User: How can a nanobody grip a helical surface that mixes charged glutamates with small nonpolar side chains? The target is the SAV-6107-like HEPN domain-containing protein from Pseudonocardia sp. 73-21.

Target sequence: MVMGTPLSATSQRRIRVLLVRQDLELLAADLLRAAEGGVAADRTHAYIRSRLLLVAAGASGEEWLQLRNVARRAGTVYRETSDVLHSNRAFGDVPEVLVTEWEEVVATLRAAVAEKLQPMSAEGIEQ

Starting nanobody: DVQLQASGGGSVQAGGSLRLSCVASQNVSSFDTLGWYRQVPGSQRERVALIIGSLLIYAGSVEGRFTISRDNAKNSIYLQMNNLKPEDSAVYYCRARRGRTYWGQGTQVTVSS

Predicted complex (target, then binder):
Amino acid sequence: MVMGTPLSATSQRRIRVLLVRQDLELLAADLLRAAEGGVAADRTHAYIRSRLLLVAAGASGEEWLQLRNVARRAGTVYRETSDVLHSNRAFGDVPEVLVTEWEEVVATLRAAVAEKLQPMSAEGIEQ
Amino acid sequence: DVQLQASGGGSVQAGGSLRLSCVASQNVSSFDTLGWYRQVPGSQRERVALIIGSLLIYAGSVEGRFTISRDNAKNSIYLQMNNLKPEDSAVYYCRARRGRTYWGQGTQVTVSS
């Protein structure tokens, strides 16, 4: 890859942080819509965290614990990314490894939400 | 497109073990969910075990007895079934999801008492 693209590595990482937050907000909205039929959402940390925990609703035993833990980790990611976006700190404000870890949490949560909301719907055989 | 081939079924006595294998035609690491389901005639297909990212999820009835795993180098997922019971008798299907869901053909497991 040729260095000197229009966006610096730091700028590219900040865009990825914004996408992480957008994905978490969309997943929270999807879970709420499935549970309550859709309402206007706010973006406070408490609201996002509480909605992501809905991924564990209806599960029991070890499955409940694993889903709750992923949702709790995702809520922490939402808080941590807020700190990054509100920081006026210069140089290297977020390490690549941390952004990658945040992206992995989102990917796991997205798959878990898909399993909850469409466990058999991807088969497409029922109405 | 994605093809899944399940194998390893058979007949065993209660308390026995079997290992199911499922080979994918594409890299199993590209799927966000991998798993095994089972079905007896007249019933809905039920979830047995899933891999979701780093999570391993088991049905309560098989927890502690069954183990799901994958081997990315062989593009395979496995279900190790120990301490089998007659109620585990079913056709077992492997499943993979990446946007769409893909199913393998079933492999019969029969556990006699």
């Amino acid at each position: 890859m040729v260095m000197g693209t229009p966006l610096s590595a730091t700028s590219q990482r900040r865009i990825r942080v914004l996408l992480v937050r957008q994905d978490l907000e969309l997943l929270a909205a999807d879970l709420l819509r499935a549970a309550e039929g859709g309402v206007a959402a706010d973006r406070t940390h408490a609201y996002i965290r509480s909605r992501l925990l809905l991924v564990a609703a209806g599960a029991s035993g070890e499955e409940w614990l694993q889903l709750r833990n992923v949702a709790r980790r995702a809520g922490t990611v939402y808080r941590e990314t807020s700190d990054v976006l509100h920081s006026n700190r210069a140089f290297g404000d977020v390490p690549e490894v941390l952004v990658t870890e945040w992206e992995e949490v989102v990917a796991t949560l997205r798959a878990a939400v898909a399993e909850k909301l469409q466990p058999m719907s991807a088969e497409g055989i029922e109405q | 497109d994605v093809q899944l081939q399940a194998s390893g079924g058979g007949s065993v006595q209660a308390g026995g073990s079997l290992r199911l294998s499922c080979v994918a035609s594409q890299n199993v690491s590209s799927f966000d969910t991998l798993g095994w389901y089972r079905q007896v005639p007249g019933s809905q297909r039920e979830r047995v075990a899933l891999i979701i990212g780093s999570l391993l999820i088991y049905a309560g009835s098989v927890e502690g007895r069954f183990t799901i795993s994958r081997d990315n180098a062989k593009n395979s997922i496995y279900l190790q079934m120990n301490n089998l019971k007659p109620e585990d008798s079913a056709v077992y299907y492997c499943r993979a999801r990446r946007g769409r869901t893909y199913w393998g053909q079933g492999t019969q497991v029969t556990v006699s008492s």

Model: Burying a glutamate costs it water, so it needs polar partners, while nonpolar patches need a close fit. The structures and binding outcomes here are all computed, not measured. Numbering runs sequentially along each chain rather than following an antibody scheme, and every substitution is in the nanobody.

User: What does I57S do in CDR2?

Model: It gives a much poorer predicted binder. Ile57 rests against target Glu63, whereas the serine variant has no reliable pose. Serine probably offers too little nonpolar surface.

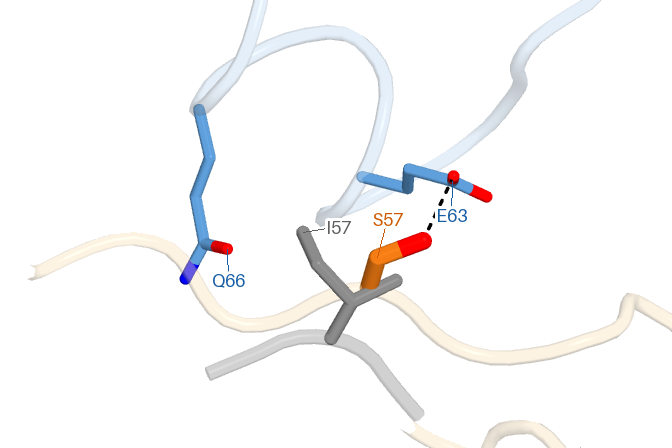
I57S is shown with target Glu63 and Gln66, the old side chain in gray, the new in orange and target residues in blue. Each close-up shows one of several predicted models, with close polar atoms joined by dashes; the text follows the consensus of the predictions, so the two can differ.

User: And D32W, in CDR1?

Model: That is a large predicted loss. Asp32 lies against target Ala111, and with tryptophan no convincing complex forms. The ring may be too bulky so near the helix.

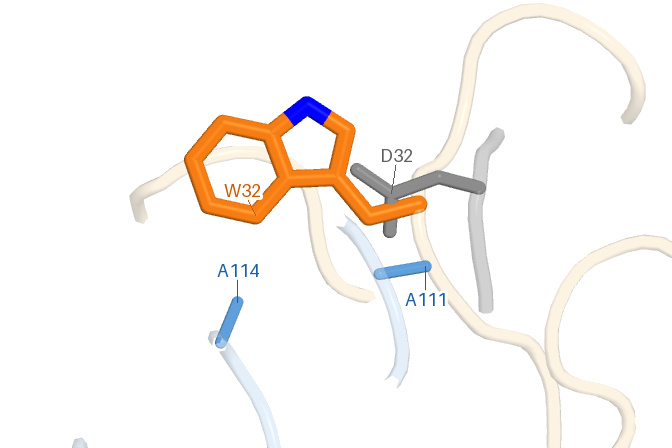
D32W is shown with target Ala111 and Ala114.

User: What about D32A?

Model: Predicted affinity is higher, and this variant becomes the current lead. Ala32 only grazes target Ala111, while the nanobody's Arg97 gains a hydrogen bond to the backbone of target Gln118. Removing a negative charge beside a nonpolar patch, without adding bulk, plausibly helps.

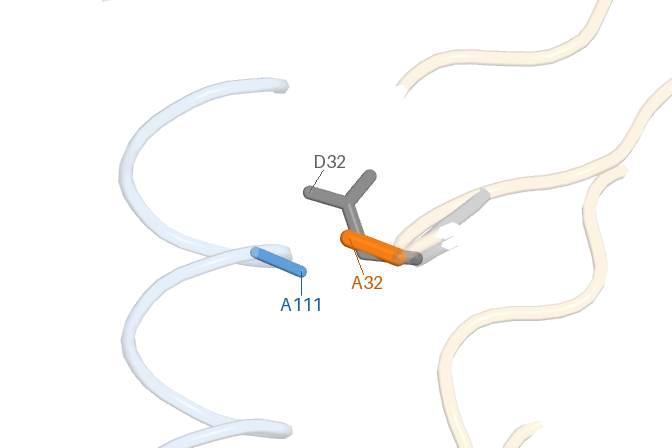
D32A is shown with target Ala111.

User: With Ala32 in place, how does R97I in CDR3 fare?

Model: Predicted affinity is far lower. Arg97 contacts target Ala114, forms a salt bridge with Glu115 and bonds to the Gln118 backbone. Isoleucine can make neither polar interaction, which may explain why the model finds no dependable pose.

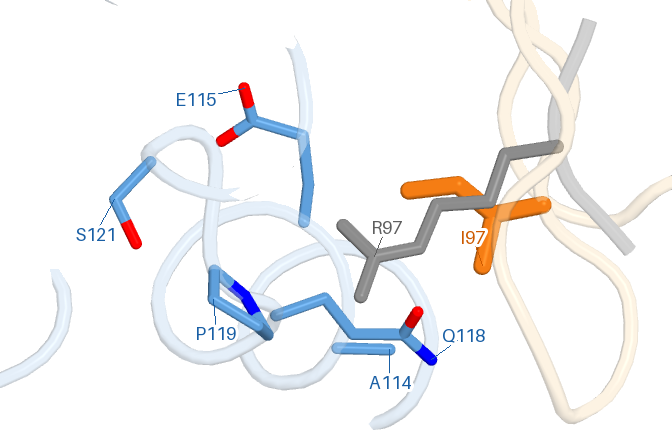
R97I is shown with target Ala114, Glu115, Gln118 and Pro119.

User: Suppose T33Y in CDR1 comes with R100L and T101L in CDR3?

Model: The combination is a much poorer predicted binder, with no settled pose. In the current lead, Thr33 hydrogen-bonds to target Glu115, Arg100 has no lasting contact, and Thr101 brushes target Ser121. Tyrosine could crowd the glutamate, but the three effects cannot be separated.

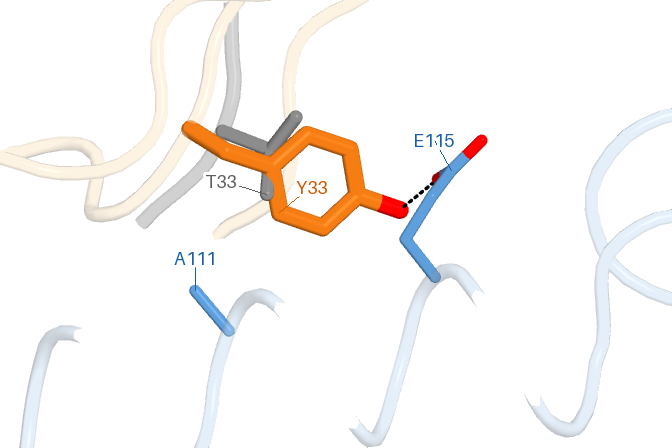
T33Y is shown with target Ala111 and Glu115.

User: What does G53A change in CDR2?

Model: Predicted affinity is about the same, so Gly53 stays. Glycine hardly reaches target Thr108, while alanine sits against it. The methyl group seems to fit without adding much.

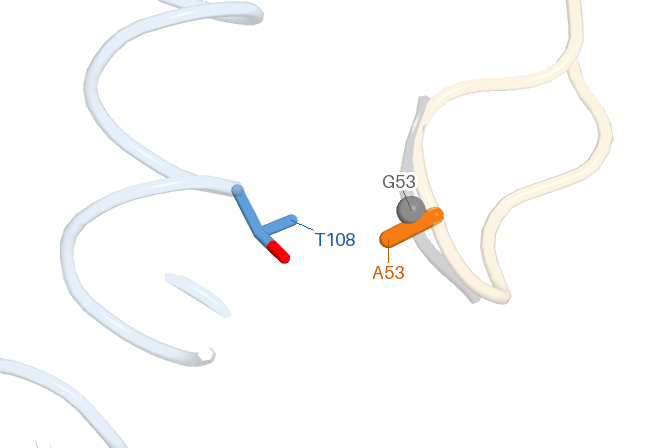
G53A is shown with target Thr108.

User: And T101I?

Model: This is a predicted gain, and it joins Ala32 in the current lead. Where threonine just skims target Ser121, isoleucine lies against Met120, Ser121 and Gly124. The nanobody's Ile52 also picks up contact with target Glu115. A more hydrophobic side chain probably suits the methionine-bearing loop.

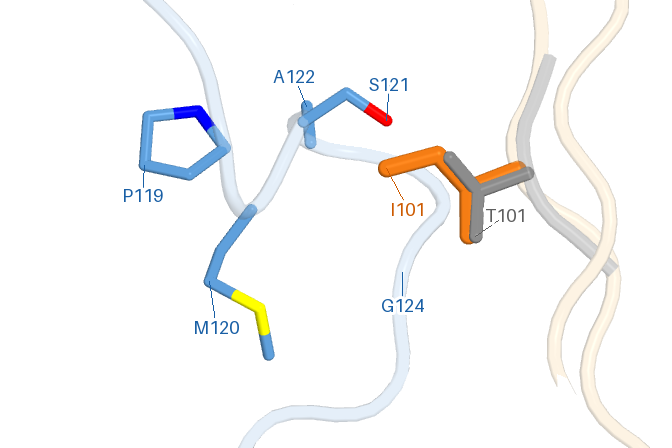
T101I is shown with target Met120, Ser121 and Gly124.

User: How about L56F in CDR2?

Model: Predicted affinity is essentially unchanged, and Leu56 remains. Both residues hydrogen-bond to target Gln66 through their backbone, so the side chain likely matters little.

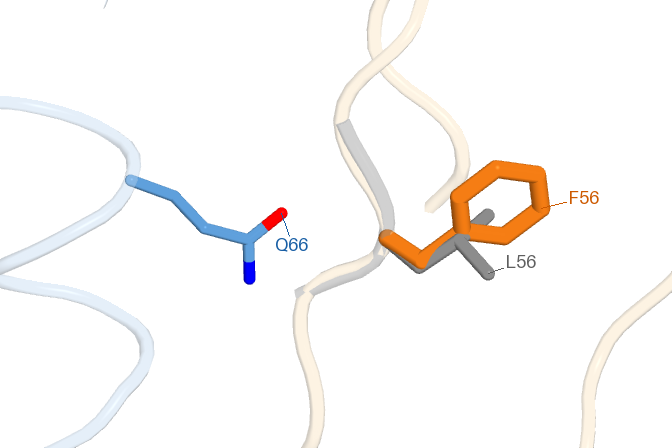
L56F is shown with target Gln66.

User: Next door, what does L55Q do?

Model: It brings a large predicted loss. Leu55 nestles against target Thr108, whereas glutamine meets Val70, and the nanobody's Leu56 loses its backbone bond to target Gln66. A polar amide may seat this stretch of CDR2 less well than leucine.

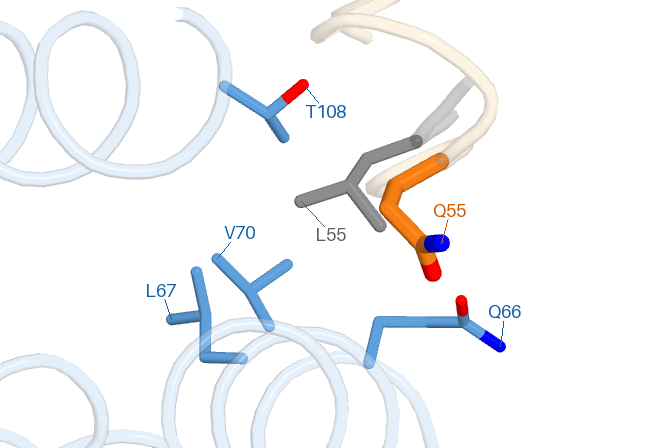
L55Q is shown with target Gln66, Val70 and Thr108.

User: What happens with L56H, I57L and I101M together?

Model: The variant is a better predicted binder, and all three carry forward in the current lead. His56 keeps the backbone bond to target Gln66, and Leu57 covers target Glu63 and Gln66 as isoleucine does. Met101 retains only target Met120 of its predecessor's partners.

Elsewhere, the nanobody's Ile52 reaches target Thr108, its Arg97 settles against target Glu115, and its own Glu63 bonds to the backbone of target Glu62. The overall fit may improve, but no single substitution can take the credit.

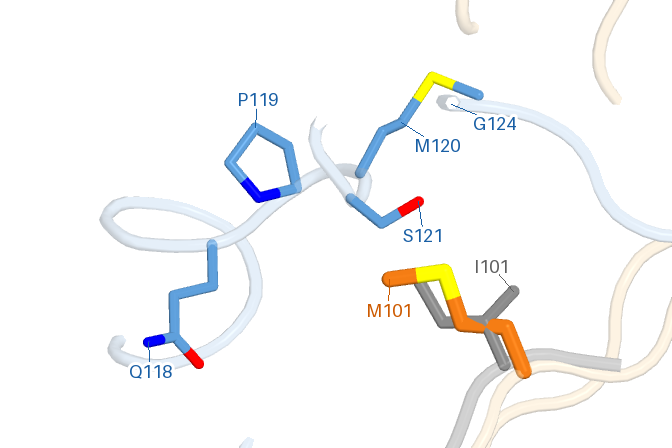
I101M is shown with target Met120, Ser121 and Gly124.

User: From there, what about R97S?

Model: Predicted affinity is much lower, and the pose becomes uncertain. Serine is uncharged and presumably too short to replace arginine's links to target Glu115 and the Gln118 backbone.

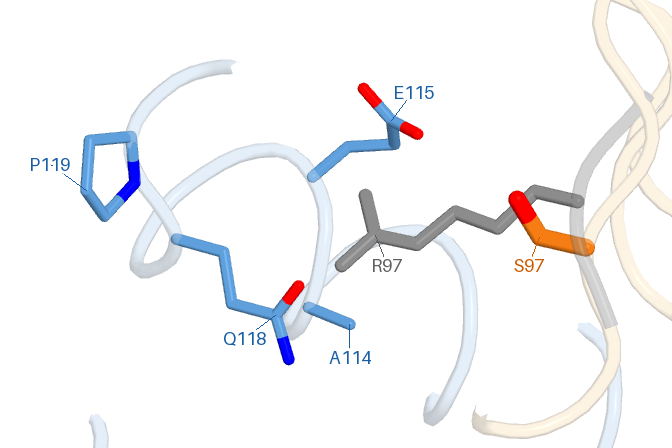
R97S is shown with target Ala114, Glu115 and Gln118.

User: And L50F in CDR2?

Model: It is a poorer predicted binder. Both side chains lean on target Glu115. With phenylalanine, the nanobody's Leu55 trades target Gln66 for Val70, and its Arg45 meets target Met120. The ring may nudge the interface, though these contacts give no clear cause.

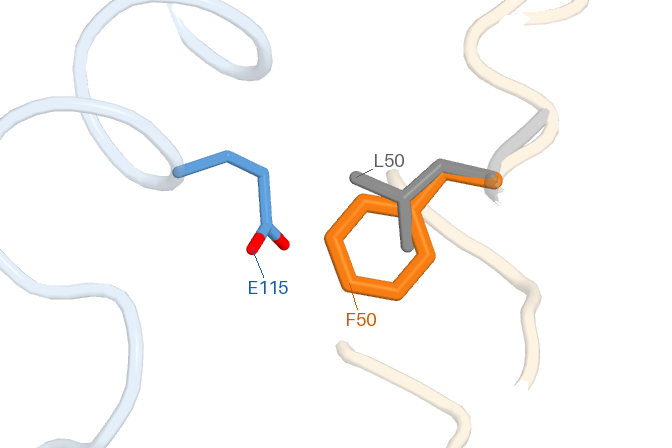
L50F is shown with target Glu115.

User: How does R97Q compare with the current lead?

Model: It is a large predicted loss. Glutamine makes only glancing contact with target Glu115 and Gln118, without arginine's salt bridge or hydrogen bond. The nanobody's Arg95 also loses its bond to the target Pro119 backbone, and its Met101 and Trp103 leave target Met120. Arg97 thus appears to hold neighboring contacts in place.

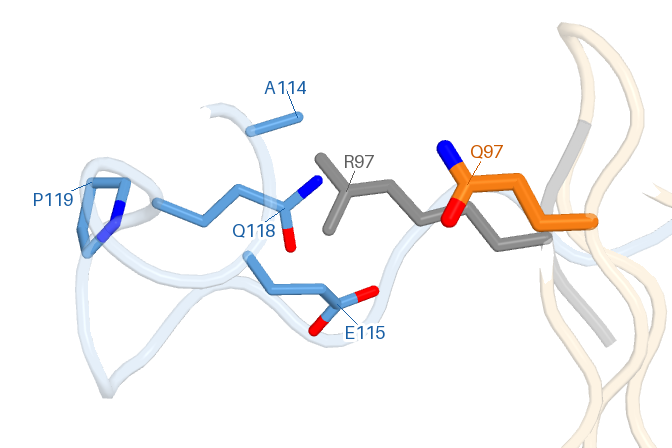
R97Q is shown with target Ala114, Glu115, Gln118 and Pro119.

User: What about G53A and S54A in CDR2, with R95I in CDR3?

Model: Predicted affinity falls sharply, and no trustworthy pose emerges. Gly53 and Ser54 scarcely meet target Thr108 and Gln66, respectively, whereas Arg95 pairs with target Glu115 and bonds to the Pro119 backbone. Since G53A alone is neutral in an earlier lead, losing the arginine is the likeliest cause, though it is not isolated.

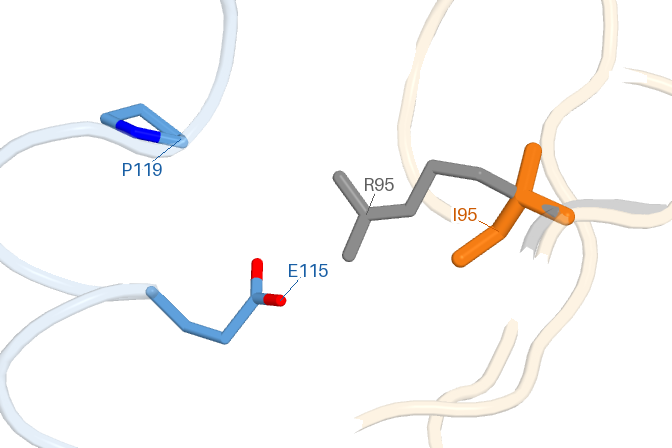
R95I is shown with target Glu115 and Pro119, the variant laid onto the earlier design's pose.

User: And I52F and L55G in CDR2, plus R95Q?

Model: This is a far poorer predicted binder, in a different pose. Ile52 covers target Thr108, Ala111 and Ala112, but Phe52 lands on Ala90, Asp93, Val94, Pro95 and Leu98. Gly55 gives up leucine's contacts with target Gln66 and Thr108 and skims Ala90 and Asp93, while Gln95 finds no stable partner. Altering packing and charge together probably undoes the original fit.

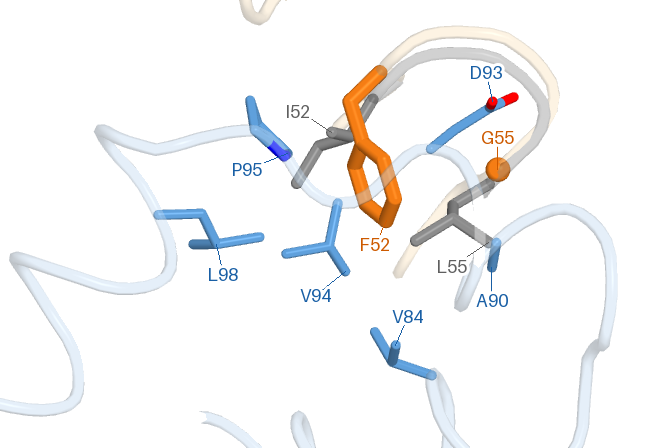
I52F and L55G are shown with target Ala90, Asp93, Val94, Pro95 and Leu98, the old binder laid onto the new pose.

User: What do I52L and Y58F in CDR2 do alongside R97K?

Model: They give a large predicted loss. Leu52 keeps target Ala111 and Ala112 but exchanges Thr108 for Glu115, and Phe58 loses tyrosine's faint contact with target Glu63. Lys97 bonds to the target Ala114 backbone, lacking arginine's links to Glu115 and Gln118. Positive charge alone may not suffice there, although the other substitutions could contribute.

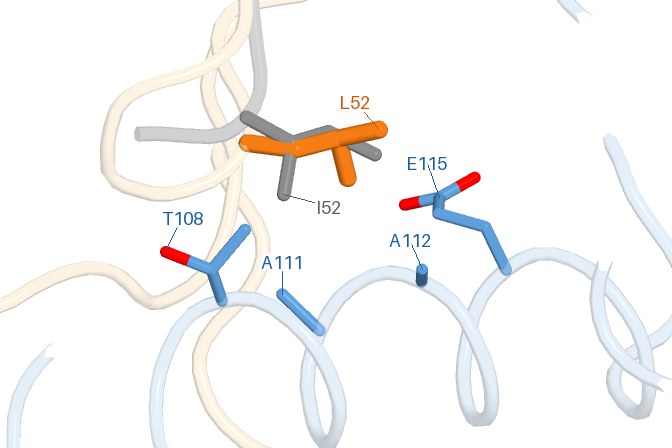
I52L is shown with target Thr108, Ala111, Ala112 and Glu115.

User: How does L57R fare?

Model: Predicted affinity is much lower. Arg57 forms a salt bridge with target Glu63 but drops leucine's contact with Gln66, and the nanobody's Arg47 loses its own bridge to that glutamate. The nanobody's contacts from Ile52 to target Thr108 and from Glu63 to target Glu62 also weaken. The new charge seems to displace an existing pair while disturbing the packing.

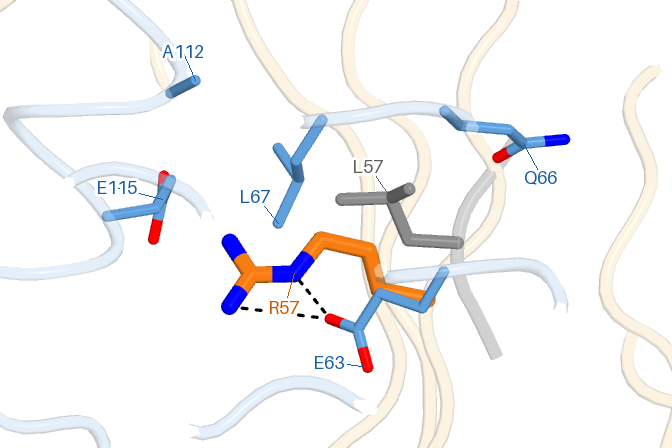
L57R is shown with target Glu63, Gln66 and Leu67.

User: Which design is best overall?

Model: The one carrying D32A, L56H, I57L and T101M relative to the start. It is a far better predicted binder than the starting nanobody, with a confidently modelled interface.

Final sequence: DVQLQASGGGSVQAGGSLRLSCVASQNVSSFATLGWYRQVPGSQRERVALIIGSLHLYAGSVEGRFTISRDNAKNSIYLQMNNLKPEDSAVYYCRARRGRMYWGQGTQVTVSS

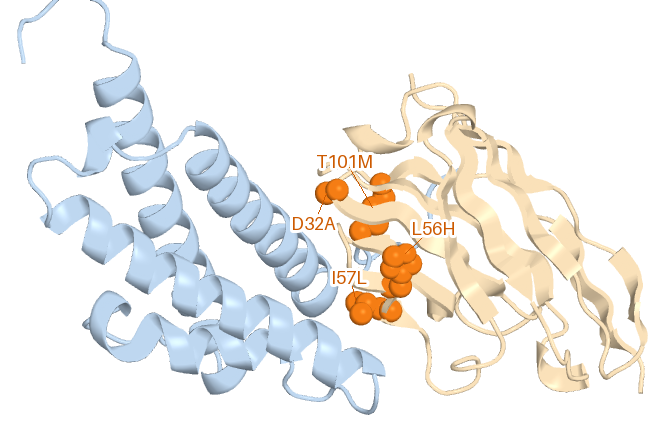
The whole final complex is shown with the target pale blue, the binder pale orange and side chains that differ from the start as orange spheres.

User: So what does this target want from a binder?

Model: The predictions favor a polar cluster around target Glu115, made of the nanobody's Thr33, Arg95 and Arg97, with the arginines also bonding to the target backbone at Pro119 and Gln118. The evidence is strongest for Arg97, since Thr33 and Arg95 change only in combinations.

They also favor aliphatic side chains in CDR2: Leu50 against target Glu115, Ile52 over Thr108, Ala111 and Ala112, Leu55 against Gln66 and Thr108, and leucine or isoleucine at 57 against Glu63. That target glutamate already pairs with framework Arg47. Nanobody position 56 bonds through its backbone and accepts varied side chains. Position 32 does best small and uncharged, and isoleucine or methionine at 101 joins framework Tyr37 and Trp103 around target Met120.

The predictions argue against bulky rings at nanobody positions 32 and 50, polar or charged side chains at 55 and 57, and replacing Arg97.